Biochemist: The target is bacterial ribosomal RNA small subunit methyltransferase G.

Target sequence: MLSFLKNNFPITPEASEKLKIYIDTLKEWNGRFNLTSFDDDQLWEEVVESSVIFADTIADLQPVRSSFNLCDIGSGAGIPGMIIKIVMPDIQVDLIEATGKKAVFLSEIKKKLGLEGLEIVNKDAREFALRDKKLYNVATGRAFGKKFMKYAFSLVSPEGYVLYYSKKIKKGEFEREPDCVRDYGRASVLIWKNG

Starting nanobody, numbered sequentially: EVQLVESGGGVVQPGGSLRLSCAASGFTFSIYRMYWYRQAAGIERELIASINFGGYTFYVKSVKGRFTISRDNSENTMYLQMNSLRAEDTGLYYCATRLNPYSLSPDDIHWGQGTLVTVSS

Computed backbone of the complex, before any changes:
């Protein structure tokens, strides 16, 4: 039996329980560390549902695959990358986050939830993109702006995708316009195909 | 048991139209993403369109603007309206679903048996 988020995104009961633990932990840590600017009553919509639209998009772009990896560039408190990992537990996810306190929070979530196939990479996104030779099927991001594309495309494999969160599409925000836009009403996922 | 039964295939001239249907049973149709795939001779099945539980649609470039996917949750039926058909649209058309909504695993996909579309002059 599936559970449903506020905007009717289906999730498994296991993912639903893990998301509750994630949100409760985020509330606890946010009291000490300002991990997000959202109020507690906004977290399900602004953190969880804003991230699940990436999983919905990925399910259409990569519909059948025996192995899959994703990097989340500038993951912060794990938005969207941690939520994607929780709702897509069989994929490999690397969370790229420069801030030590945020990386410690992400490690705590990984431990609490027993997540396998998740790595927290405590590095600046620029540093990671220049020095790591690992390539990904998908790179995700939000709040990076123009520089996101350069780093994201260097990290994705041929035939891979770059996905970016946008509340309001701004023409000219990126040097290359998205190949596709998935409009979810309150937000969109911008999509670029590598190659 | 999940069952997906496609219908509406046939022979049509280039520029013509067809409407495919997929009758679904054995699961709660309204809450799952549905897909249309097609398979030309000698080619692997390819995704052409999808529609999720909330009615959000996706189309591959080759069919966007010509094909329209839709669903009627009260009838447990998905549709594909195909307009401006071309010879390269010839193939077997399959409906599909996954009961794990974000799984990418081949083990989670359920297929129909397919309906043949032939576009020839």

Structural biologist: All structures and binding outcomes here are computed predictions, not experimental measurements.

Biochemist: What does R98W in the binder's CDR3 do?

Structural biologist: It ranks about the same, so the start remains the working design. Arg98 grazes target Ala59 and Val64, while tryptophan packs against Pro63 and Val64. Binder Tyr56 and Pro106 lose contacts, which may cancel that gain.

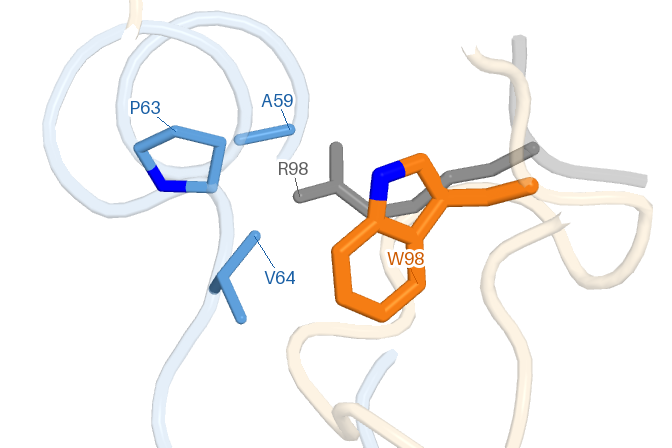
R98W near target Ala59, Pro63 and Val64, with the old side chain gray, the new one orange and target residues blue. Here and below, any dashes link polar atoms that lie close in one sampled model; some don't hold up in repeat predictions, and the text doesn't count them.

Biochemist: What about R33A in CDR1 with Y102D in CDR3?

Structural biologist: Predicted affinity is far lower. Arg33 forms salt bridges with target Asp56 and Asp60, and Tyr102 hydrogen-bonds to the target's Pro10 backbone and covers a largely hydrophobic patch including Val52, Val87 and Met88. The variant has no reliable pose, and this trial cannot separate the two mutations.

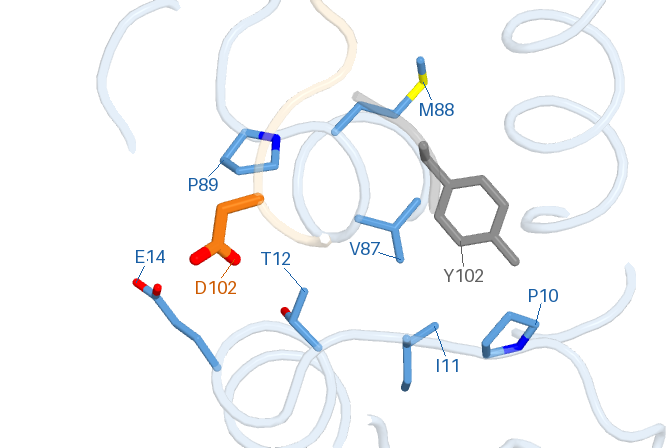
Y102D laid onto the earlier pose, near target Pro10, Glu14, Val87 and Met88.

Biochemist: And L99F in CDR3?

Structural biologist: It ranks far worse. Leu99 only brushes target Leu2, yet the variant cannot be placed with confidence. The contacts don't explain this.

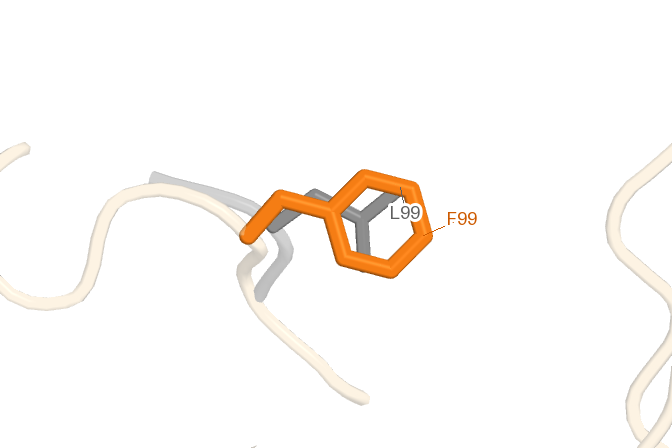
L99F, with no target residue close enough to draw.

Biochemist: How does P101V, in the same loop, fare?

Structural biologist: Predicted affinity is essentially unchanged, and proline stays. Valine keeps proline's contact with target Leu2 but loses Pro10, perhaps offset by new packing elsewhere on target Pro63 and Val64.

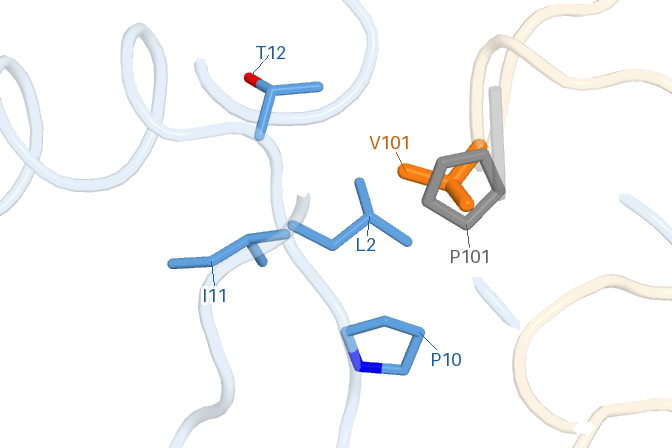
P101V beside target Leu2, Pro10, Ile11 and Thr12.

Biochemist: What happens with Y32H in CDR1?

Structural biologist: It ranks about level and is not kept. Tyr32 rests against target Leu2, while histidine finds no steady partner, suggesting that this contact matters little.

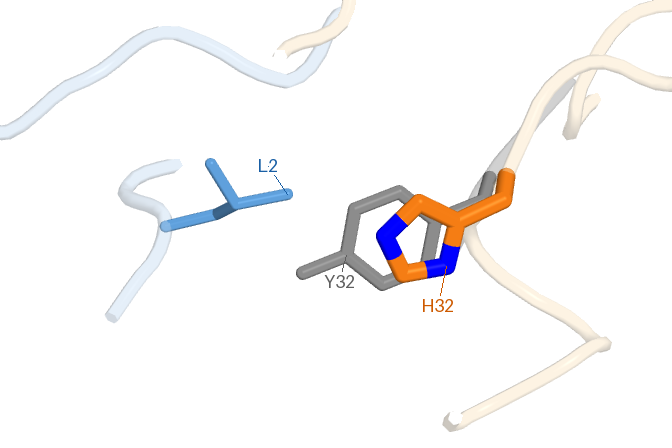
Y32H beside target Leu2.

Biochemist: And Y35N, also in CDR1?

Structural biologist: It is predicted to stabilize the complex and joins the working design. Tyr35 skims target Ala59 and Asp60, and asparagine makes no steady contact, but binder Tyr37 and Leu47 now pack against target Pro63. The smaller side chain may let its neighbors settle closer.

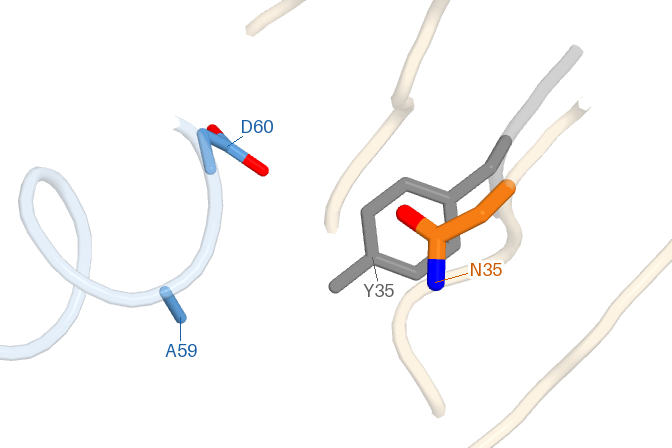
Y35N near target Ala59 and Asp60.

Biochemist: What does Y102H in CDR3 do?

Structural biologist: The variant is expected to be a far weaker binder. Tyrosine bonds to the target's Pro10 backbone and packs against Val87 and Met88, whereas histidine yields no dependable pose. Its smaller, more polar ring probably suits that patch poorly.

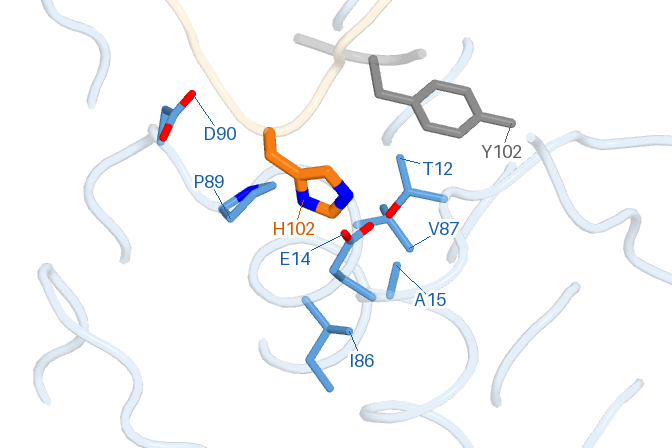
Y102H laid onto the earlier pose, near target Thr12, Glu14, Val87 and Asp90.

Biochemist: How about R33Q in CDR1?

Structural biologist: It is predicted to destabilize the complex greatly. Salt bridges to target Asp56 and Asp60 give way to a hydrogen bond with Asp60, and binder Ile31 loses target Leu2. Losing the hold on Asp56 may be much of the cost.

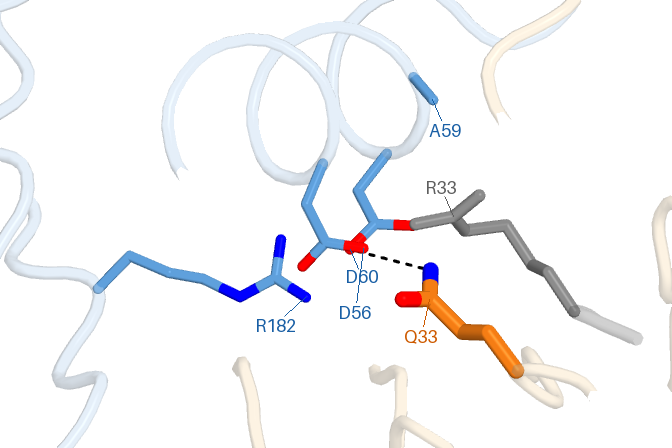
R33Q near target Asp56, Ala59, Asp60 and Arg182.

Biochemist: And P106N in CDR3?

Structural biologist: Predicted affinity is lower. Proline lies against the target loop at Val64, Arg65 and Ser66, while asparagine hardly reaches Val64. A rigid, nonpolar ring seems to fit there better.

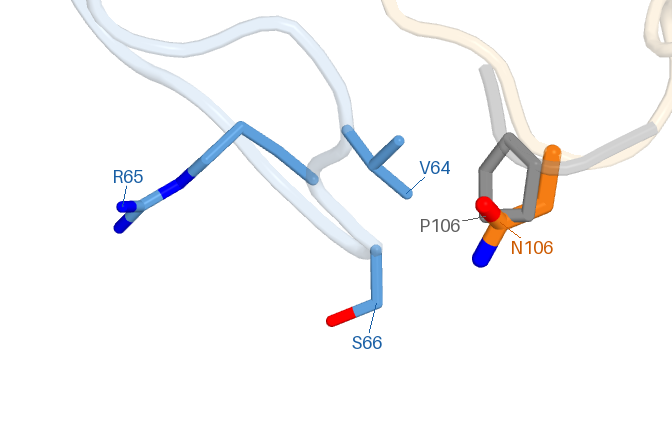
P106N beside target Val64, Arg65 and Ser66.

Biochemist: What comes of Y56D in CDR2 with I109V in CDR3?

Structural biologist: The pair ranks worse. Position 56 trades packing on target Tyr184 for a salt bridge with Arg182, and the shorter Val109 nearly loses target Val64. The salt bridge apparently cannot repay the lost packing, though either mutation could be responsible.

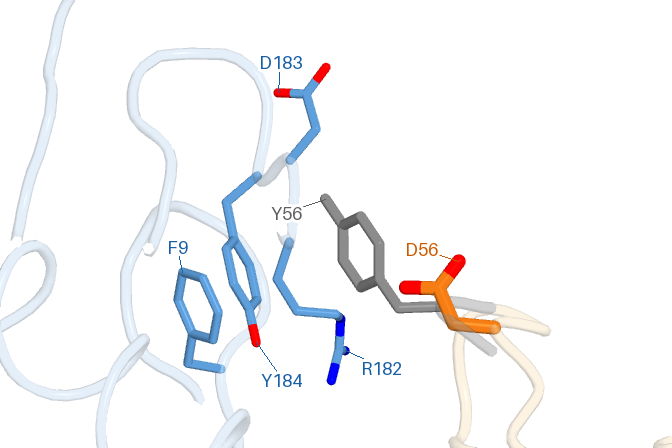
Y56D near target Phe9, Arg182, Asp183 and Tyr184.

Biochemist: And N100Q in CDR3?

Structural biologist: Predicted affinity holds about steady, so asparagine stays. Both amides merely graze target Thr12, and the extra length seems to add little.

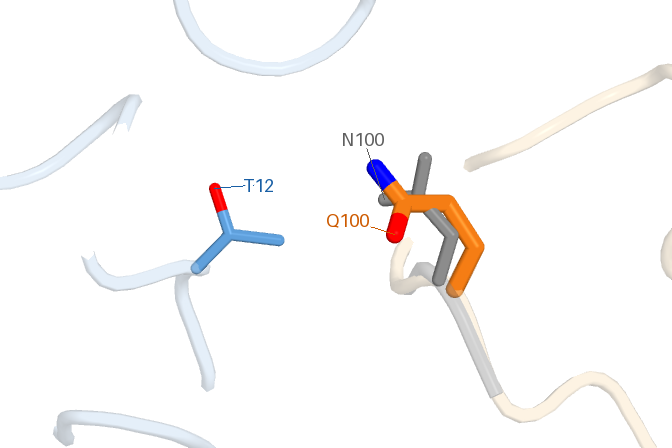
N100Q beside target Thr12.

Biochemist: What about R33N in CDR1 with F58L in CDR2?

Structural biologist: Predicted affinity is higher, and both enter the working design. Asn33 replaces the salt bridges with hydrogen bonds to target Asp56 and Asp60. Glutamine reaches only Asp60, so engaging both may matter more than charge. Leu58 keeps phenylalanine's contact with target Leu61 and exchanges Asp60 for Cys180 and Arg182. Neither mutation can be credited alone.

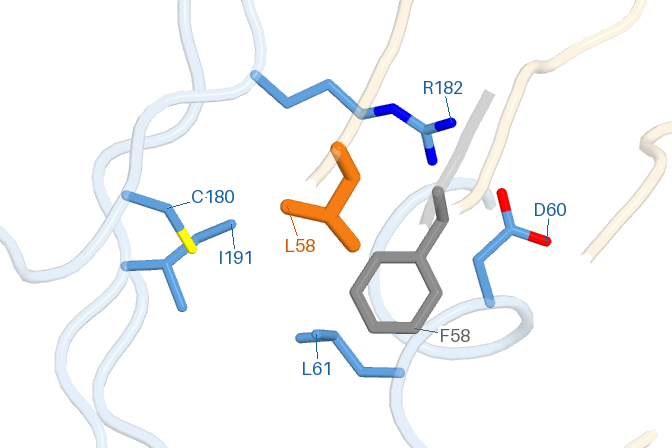
F58L among target Asp60, Leu61, Cys180, Arg182 and Ile191.

Biochemist: What does the reversal N35Y do in this setting?

Structural biologist: It ranks far worse. Asn35 scarcely meets target Asp60, while tyrosine packs against it and hydrogen-bonds to it. However, binder Asn33 loses its bond to that aspartate and Ser50 its packing there, so the ring probably crowds out better partners.

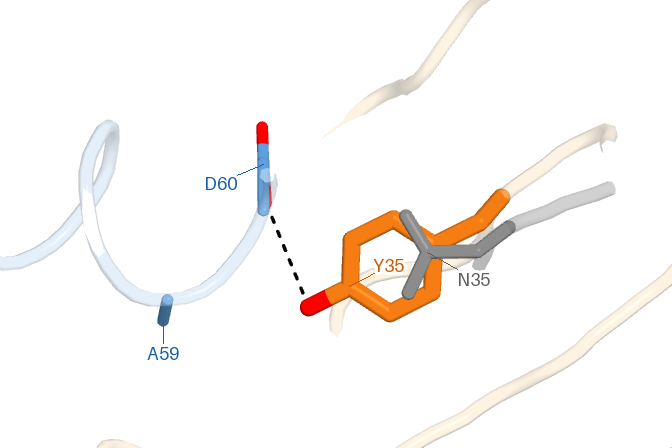
N35Y near target Ala59 and Asp60.

Biochemist: And L104D in CDR3?

Structural biologist: A weaker binder is expected. Leucine nestles against target Ile58, Phe68 and Met88, with a backbone hydrogen bond to Arg65. Aspartate gives these up and touches Ile91 instead, plausibly because burying a charge among hydrophobic residues is costly.

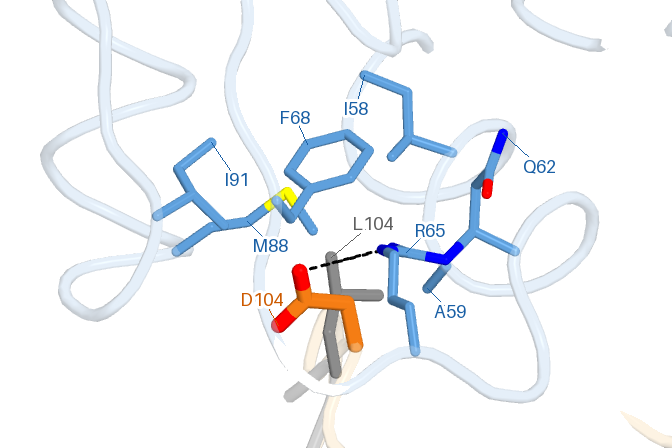
L104D among target Ile58, Arg65, Phe68, Met88 and Ile91.

Biochemist: How does N52L in CDR2 fare?

Structural biologist: Predicted affinity is much lower. Asn52 hydrogen-bonds to target Asp56, and with leucine no trustworthy pose emerges. Leucine is similar in size but cannot make that bond, so polarity likely matters here.

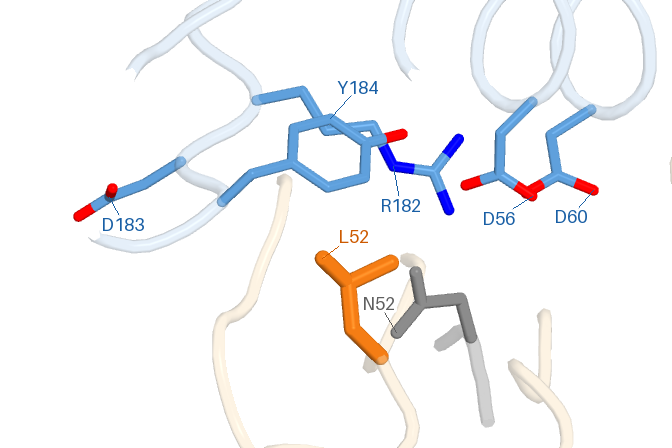
N52L near target Asp56, Asp60, Arg182 and Tyr184.

Biochemist: And its neighbor, F53R?

Structural biologist: This is expected to be a stronger binder and becomes the working design. Phenylalanine packs against target Asn8, Phe9 and Pro10, while arginine lies along Asn7 and Asn8 and hydrogen-bonds to the Lys6 backbone. A long hydrogen-bond donor may suit this polar helix end. Elsewhere, binder Thr57 and Lys61 gain backbone bonds with target Asp183 and Asp179, respectively.

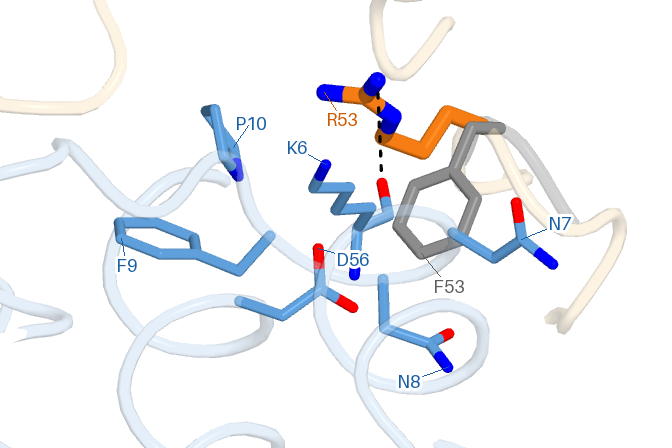
F53R near target Lys6, Asn7, Asn8, Phe9 and Pro10.

Biochemist: What does Y56L in CDR2 do?

Structural biologist: It is predicted to destabilize the complex. Tyrosine contacts target Asn8, Arg182, Asp183 and Tyr184, while leucine retains only Tyr184, and binder Thr57 loses its backbone bond. The broad ring may help hold CDR2 against the target's strand.

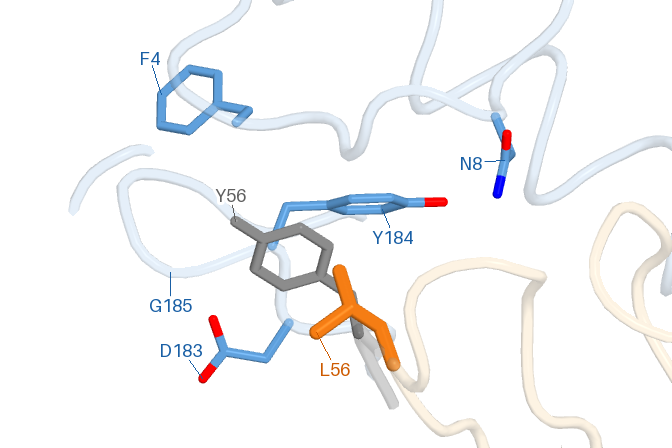
Y56L near target Asn8, Asp183 and Tyr184.

Biochemist: And N35Y in CDR1 together with R53H in CDR2?

Structural biologist: The combination ranks far worse. Tyr35 again turns a glancing contact with target Asp60 into a hydrogen bond, while binder Ser50 loses its own bond there. His53 keeps target Asn8 but loses Lys6 and Asn7. The earlier N35Y trial makes tyrosine a suspect, but histidine's share is unknown.

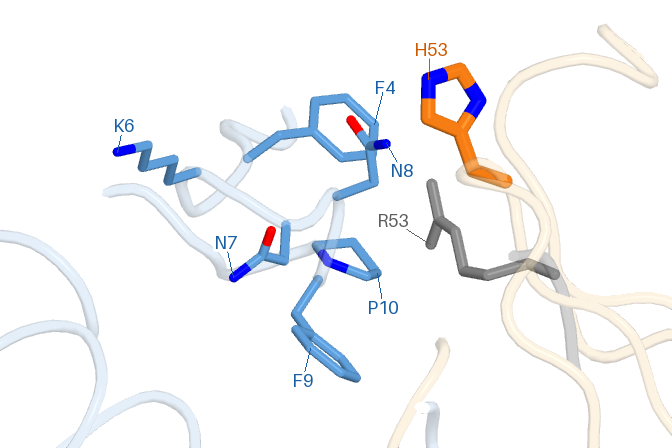
R53H near target Lys6, Asn7, Asn8 and Pro10.

Biochemist: Which design is best overall?

Structural biologist: The one carrying R33N, Y35N, F53R and F58L. It ranks far better than the start, and its interface is predicted with confidence.

Final sequence: EVQLVESGGGVVQPGGSLRLSCAASGFTFSIYNMNWYRQAAGIERELIASINRGGYTLYVKSVKGRFTISRDNSENTMYLQMNSLRAEDTGLYYCATRLNPYSLSPDDIHWGQGTLVTVSS

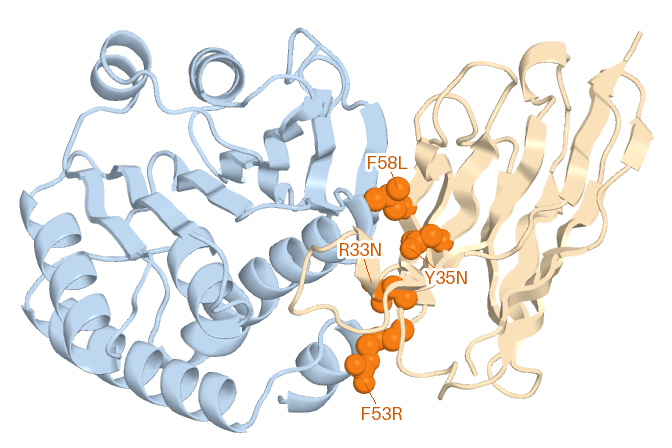
The final complex, with the target pale blue, the binder pale orange and side chains that differ from the start as orange spheres.

Biochemist: So what does this target want from a binder?

Structural biologist: The predictions favor compact hydrogen-bonding side chains around target Asp56 and Asp60, supplied by binder Asn33, Ser50 and Asn52, with a small residue at 35 leaving them room. In CDR2, they favor arginine at 53 reaching the target's Lys6 backbone and tyrosine at 56 against target Tyr184. Binder Leu58, tested only alongside Asn33, fits against target Cys180 and Arg182.

In CDR3, they favor leucine at 104 against target Ile58, Phe68 and Met88, proline at 106 on the target's Val64 loop, and tyrosine at 102, which ends up against target Pro10.

They disfavor tyrosine at binder position 35, glutamine at 33, leucine at 52 or 56, phenylalanine at 99, histidine at 102, aspartate at 104 and asparagine at 106. A new hydrogen bond or salt bridge appears to be a poor trade when it displaces existing bonds or packing.